Nanobody design against Massilia acetolactate synthase

The target is acetolactate synthase from Massilia, possibly a single domain of it.

Target sequence: MNDPHLPLRFSVPKTATLDTLEAVLAIARRGGLHLAALELDSSAAHDTVFLKLRALEPDLLDLFMTRLHNVIEIIDICPLPEKVARMHVA

Starting nanobody, numbered sequentially along the chain: QVQLVESGGGLVQAGGSLRLSCAASGYTDDIHVMGWYRQAPGKERELVAGIFTRIGFTYYADSVKGRFTISRDNAKNTVYLQMNSLKPEDTAVYYCAALLSYRSPTLYWGQGTQVTVSS

The two are predicted to dock like this:
């Protein structure tokens, strides 16, 4: 069985990107999570961060999300893609 | 398997309100995120709002913030989209989506419900 993963996308003002990433990663580390992926896209007005975390139990990912809610500079935390091209219906 | 059934779409004048519902059935224990997308003719399907069903955290597209509210029934398997202050540009087919399981994510879709906002 693969460990639970949480993919996330969020936005942050460019003036706050480093401080925000440090805070988010500190919450993950203190919560016992492991980093599976981290990507930054600075092409828009805000920075967009893609983060994938891995945990031993799903409840640790839920706790992470609860703590993440308190990070003031984060905008638009979402585990869903913003746009979806054509989907093949199974 | 999960099935999603939307309801509540219709025709409404600008400034009006509608409430969409999405009922989930099947293997719903694996659902951890539900959301609403919309698709206008000739455009990509775009995210409108989402909710983490276990912990209640929500997300909104900029174009709907302050006007739309996503919420969840106490029964856990139904989400709602309250749409207030509707504008003609909100006209689209609205689709419910569910993200299953952290381990093997599969995005499931409802059939869609038409929302038409006349000026």
């Amino acid at each position: 069985m693969n460990d639970p993963h949480l993919p996330l996308r969020f936005s942050v003002p460019k003036t706050a990107t480093l401080d925000t990433l440090e805070a988010v990663l500190a919450i993950a580390r203190r919560g016992g999570l492991h980093l599976a992926a981290l990507e930054l896209d600075s092409s828009a007005a805000h920075d967009t961060v893609f983060l994938k975390l891995r945990a031993l139990e799903p409840d640790l990912l839920d706790l992470f999300m609860t703590r993440l809610h308190n990070v003031i500079e984060i905008i638009d935390i979402c585990p869903l893609p913003e746009k979806v091209a054509r989907m093949h219906v199974a | 398997q999960v099935q999603l059934v939307e309801s509540g779409g219709g025709l409404v004048q600008a400034g009006g309100s509608l409430r969409l519902s999405c009922a989930a059935s099947g293997y719903t224990d694996d659902i951890h995120v539900m959301g609403w997308y919309r698709q206008a003719p000739g455009k990509e399907r775009e995210l409108v709002a989402g909710i983490f069903t276990r912990i209640g955290f929500t997300y909104y597209a900029d174009s709907v913030k302050g006007r739309f509210t996503i919420s969840r029934d106490n029964a856990k398997n139904t989400v709602y989209l309250q749409m207030n202050s509707l504008k003609p540009e909100d006209t689209a087919v609205y689709y419910c989506a569910a993200l299953l399981s952290y381990r093997s994510p599969t995005l499931y879709w409802g059939q869609g419900t038409q929302v038409t906002v006349s000026s």

All structures and binding outcomes here are computed, and none is measured.

1. G35Y puts a large ring in CDR1, where Gly35 only grazes target Leu80. The calculation has no real preference, and the starting design remains the incumbent. Tyr35 just brushes target Pro79. Binder Tyr59 gains contacts while binder Val33 and Tyr37 lose some, so the effects may cancel.

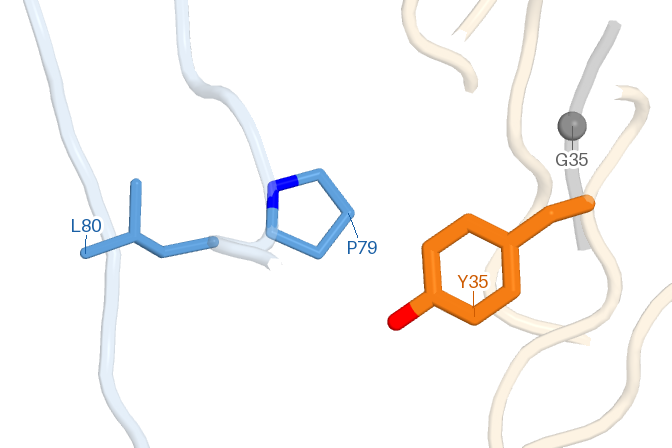
G35Y near target Pro79 and Leu80, with the old side chain gray, the new one orange and target residues blue. Dashes in these pictures mark polar contacts in a single prediction; the text goes by what most predictions agree on, which may be fewer bonds.

2. D29S and V33Y in CDR1 come with R103Y in CDR3. Asp29 has no stable contact, Val33 rests on target Pro79 and Leu80, and Arg103 touches target Pro4 and hydrogen-bonds to the Asn2 backbone. This mutant is strongly favored by the calculation and becomes the incumbent. In a shifted pose, Tyr33 lies against target Cys78 and Pro79, Tyr103 covers target Asp3, Pro4 and Pro58, and Ser29 stays free. Binder Pro105 now reaches target His5 and Pro7. Aromatic rings stack well on prolines, a plausible source of the gain, though no single change can be credited.

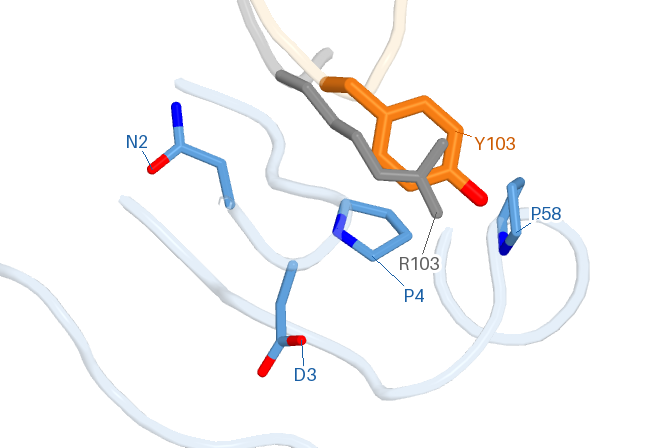
R103Y with target Asn2, Asp3, Pro4 and Pro58.

3. I55E and T58I in CDR2 accompany Y103L. Ile55 sits against target Asp62 and Met65, Thr58 skims target His69, and Tyr103 covers target Asp3, Pro4 and Pro58. The calculation strongly disfavors the set and finds no reliable pose. Glutamate may be repelled by target Asp62, and leucine lacks a ring for the prolines, but these effects cannot be separated.

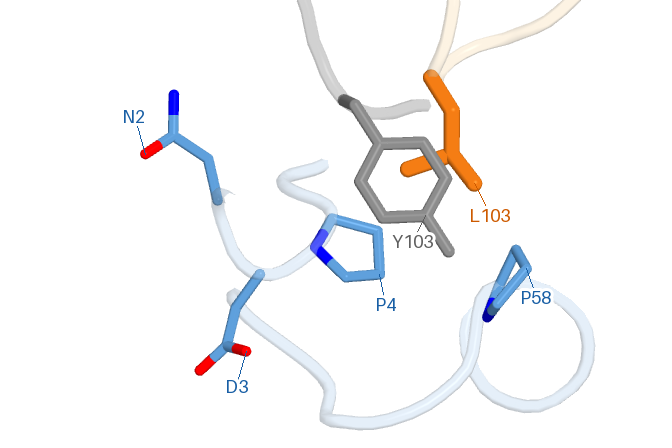
Y103L with target Asn2, Asp3, Pro4 and Pro58.

4. Y33S shrinks the CDR1 residue lying on target Cys78 and Pro79. It is heavily disfavored. Ser33 touches target Pro79 and Leu80 and hydrogen-bonds to the Pro79 backbone, but the pose moves and binder Pro105 leaves target His5 and Pro7. The new bond apparently cannot replace the ring's bulk.

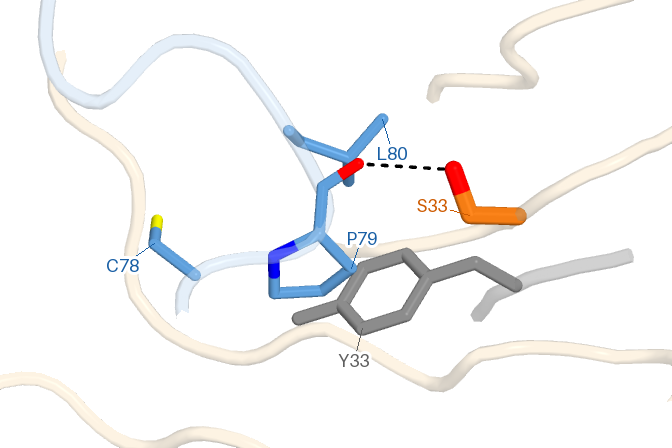
Y33S beside target Cys78, Pro79 and Leu80.

5. Y33Q exchanges the same ring on target Cys78 and Pro79 for a flexible amide. The calculation disfavors it by a wide margin. Gln33 keeps target Pro79, yet the pose shifts and binder Pro105 again loses its partners. This suggests that Tyr33 helps set an orientation that lets CDR3 engage.

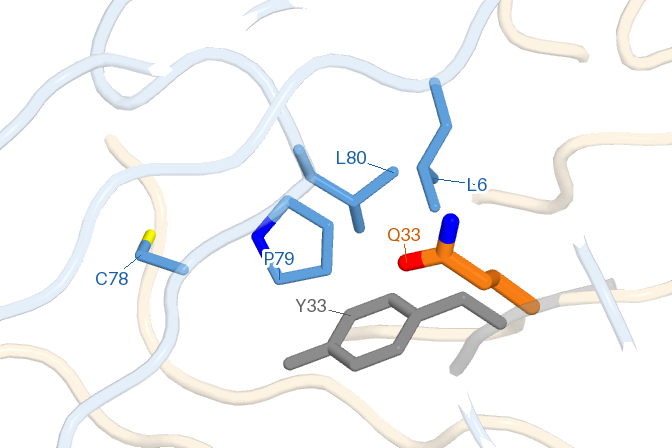
Y33Q among target Leu6, Cys78, Pro79 and Leu80.

6. Y33I joins P105L and T106P in CDR3. Tyr33 contacts target Cys78 and Pro79, Pro105 contacts target His5 and Pro7, and Thr106 has no lasting partner. The mutant is strongly disfavored. Ile33 meets target Pro79 and Leu80, as the original valine did, while Leu105 and Pro106 hold nothing steadily and binder Tyr103 loses target Pro4 and Pro58. The binder seems to slip back toward its starting pose, with no one change clearly responsible.

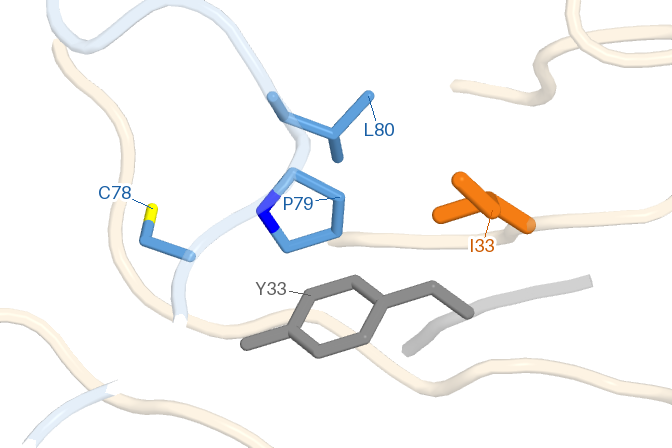
Y33I beside target Cys78, Pro79 and Leu80.

7. L99I moves a side-chain branch in CDR3, where Leu99 touches target Pro79. The change is disfavored by the calculation. Ile99 keeps that contact, but the pose shifts and framework Trp109 loses target Pro81. Branching closer to the backbone may fit less comfortably here.

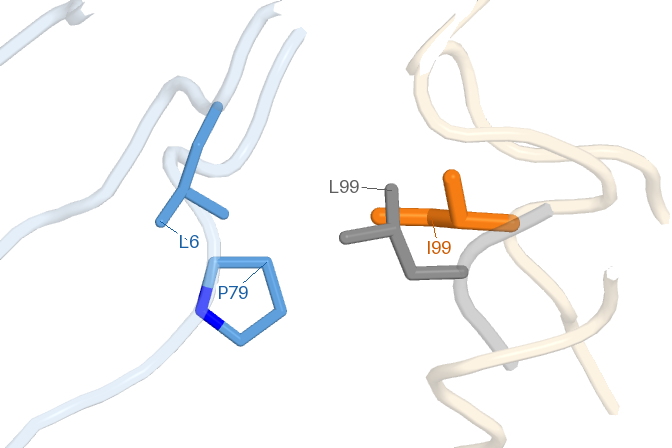
L99I with target Leu6 and Pro79.

8. P105L, now alone, replaces the CDR3 proline resting on target His5 and Pro7. The calculation strongly disfavors it. Leu105 reaches the same residues, although the pose moves and binder Trp109 leaves target Pro81. Proline's restraint on the loop backbone may matter more than its contacts.

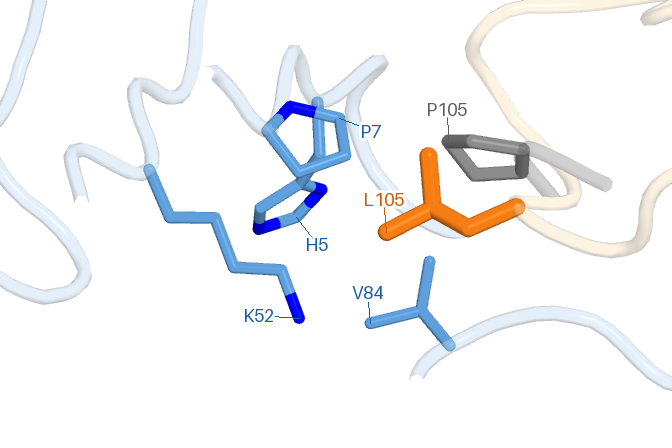
P105L with target His5, Pro7, Lys52 and Val84.

9. F52M and R54Y in CDR2 are combined with L107A in CDR3. Phe52 lies on target Met65, Arg54 forms salt bridges with target Asp59 and Asp62, and Leu107 touches target Pro81. Together they are heavily disfavored, and the binder cannot be placed with confidence. Losing the positive charge beside the acidic helix is a likely cost, though reduced hydrophobic packing could also contribute.

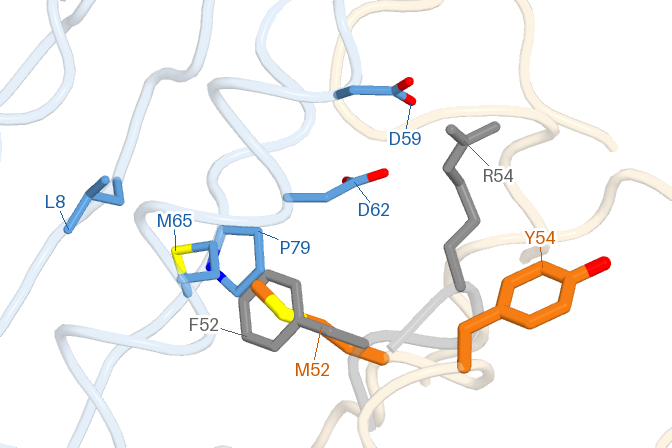
F52M and R54Y with target Leu8, Asp59, Asp62, Met65 and Pro79.

10. F57I substitutes a branched aliphatic chain for the CDR2 ring on target Thr66 and His69. The calculation favors this mutant, which becomes the incumbent. Ile57 touches the same helix residues in a shifted pose. A more compact side chain may seat better, but the contacts alone do not explain the gain.

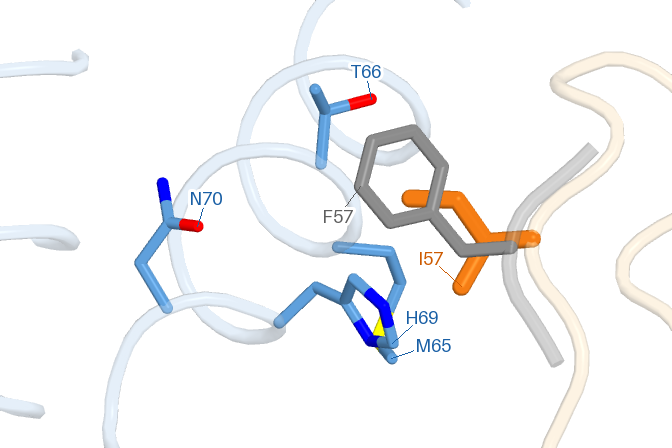
F57I against target Met65, Thr66, His69 and Asn70.

11. Y33F removes the hydroxyl from Tyr33, which in the new incumbent rests on target Pro79. It is disfavored, though less severely than serine or glutamine was. Phe33 retains the contact. The ring probably supplies part of tyrosine's value and the hydroxyl the rest, although no hydrogen bond to the target accounts for this.

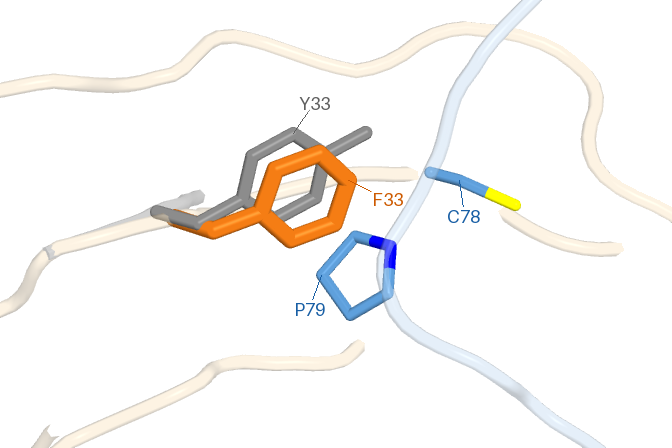
Y33F beside target Cys78 and Pro79.

12. D30S and Y33I in CDR1 come with T106S in CDR3. Of the old residues, only Tyr33 has a steady partner, target Pro79. The incumbent is favored by a large margin. Ile33 touches target Pro79 and Leu80, and neither serine engages. As the pose shifts, binder Ile57, Tyr59 and Leu99 lose target Thr66, Ile77 and Pro79, respectively. The missing ring is the likeliest cause, though it is not isolated here.

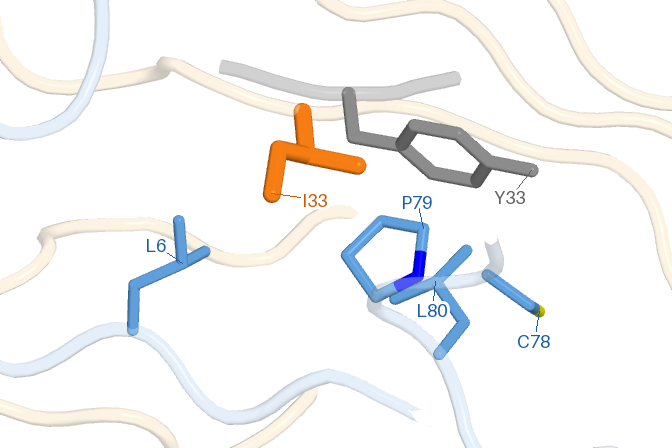
Y33I among target Leu6, Cys78, Pro79 and Leu80.

13. I55P places proline in CDR2, where Ile55 leans on target Asp62 and Met65. The calculation disfavors the change. Pro55 touches target Thr66 instead, so it probably gives up useful hydrophobic contact with the methionine and may also strain the loop.

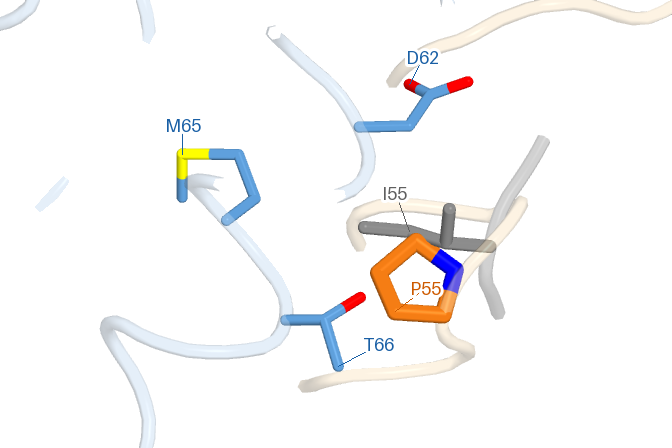
I55P with target Asp62, Met65 and Thr66.

14. Y59L replaces the CDR2 tyrosine lying against Ile77 on a target strand. This mutant is disfavored. Leu59 keeps that contact, but binder Ile55 loses target Met65 and binder Leu99 loses target Pro79. A new contact between binder Leu107 and target Leu80 apparently does not compensate.

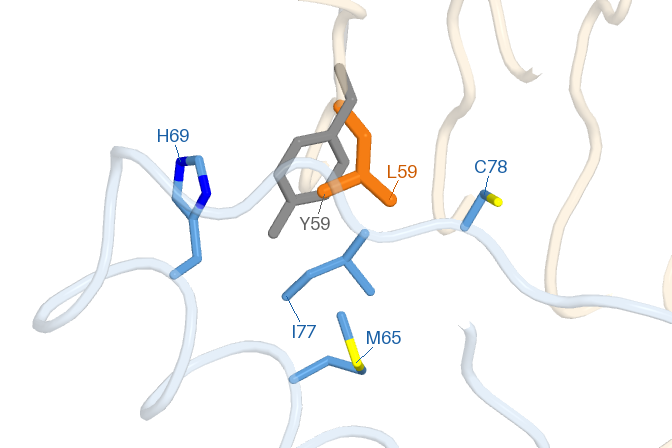
Y59L with target Met65, His69, Ile77 and Cys78.

15. R54T in CDR2 accompanies Y102K and Y108W in CDR3. Arg54 pairs with target Asp59 and Asp62, while Tyr108 has no stable contact. Tyr102 nestles among target Pro4, Leu6, Pro58, Leu61 and Asp62, hydrogen-bonding to that aspartate and, backbone to backbone, to target His5. The combination is strongly disfavored by the calculation, and no dependable pose emerges. Removing both the salt bridges and a well-enclosed ring probably explains this, in unknown shares.

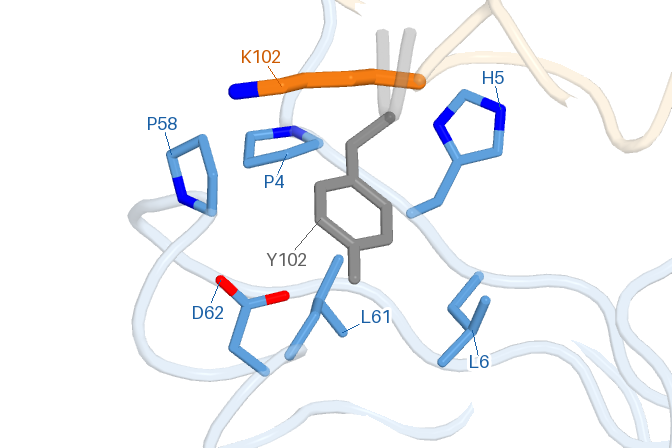
Y102K laid onto the incumbent's pose, with target Pro4, His5, Leu6, Pro58, Leu61 and Asp62.

16. P105L is made in the incumbent carrying Ile57, where Pro105 still touches target His5 and Pro7. The calculation disfavors it here as well. Leu105 keeps both contacts, and binder Asp62 comes close to the like-charged target Asp76. That repulsion may contribute, but lost loop rigidity would fit both tests of this single change.

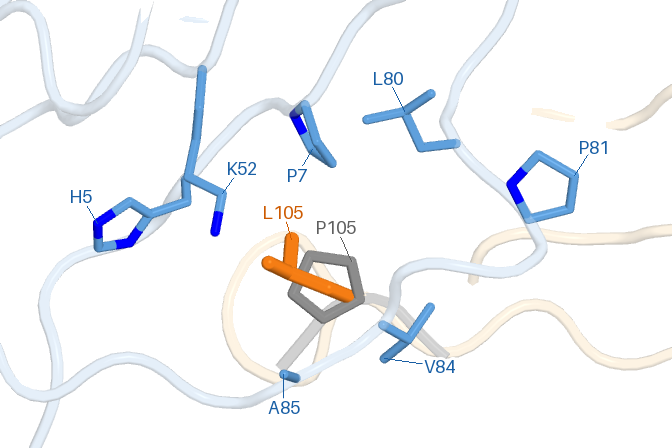
P105L with nearby target residues, including His5, Pro7, Pro81 and Val84.

The best design is mutant 10, which carries D29S, V33Y, F57I and R103Y. It is strongly favored over the start, and its interface is predicted with moderate confidence.

Final sequence: QVQLVESGGGLVQAGGSLRLSCAASGYTSDIHYMGWYRQAPGKERELVAGIFTRIGITYYADSVKGRFTISRDNAKNTVYLQMNSLKPEDTAVYYCAALLSYYSPTLYWGQGTQVTVSS

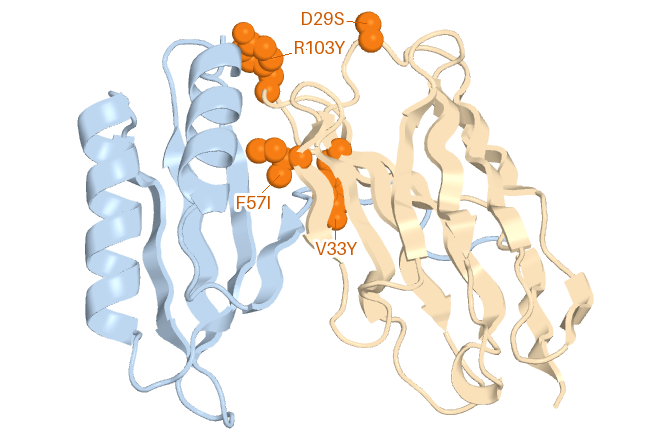
The final complex, with the target pale blue, the binder pale orange and side chains that differ from the start as orange spheres.

Against this target, the predictions favor aromatic rings on prolines. Binder position 33 prefers tyrosine on target Pro79, with Leu99 alongside. Binder Tyr102 and Tyr103 cover target Pro4 and Pro58, and position 105 prefers proline to leucine against target His5 and Pro7. Along the target helix, the favored design sets binder Arg54 against Asp59 and Asp62, hydrophobic binder Phe52 and Ile55 against Met65, and compact binder Ile57 against Thr66 and His69. Binder position 59 prefers tyrosine to leucine on target Ile77.

The case for binder positions 52, 54, 102 and 103 is less direct, resting on modelled contacts and combined changes. The predictions argue against non-aromatic residues at 33, proline at 55, isoleucine at 99, and combinations that remove the charge at 54 or the rings at 102 or 103. Keeping a contact is not enough to preserve predicted binding, since several disfavored side chains touch the same target residues as those they replace.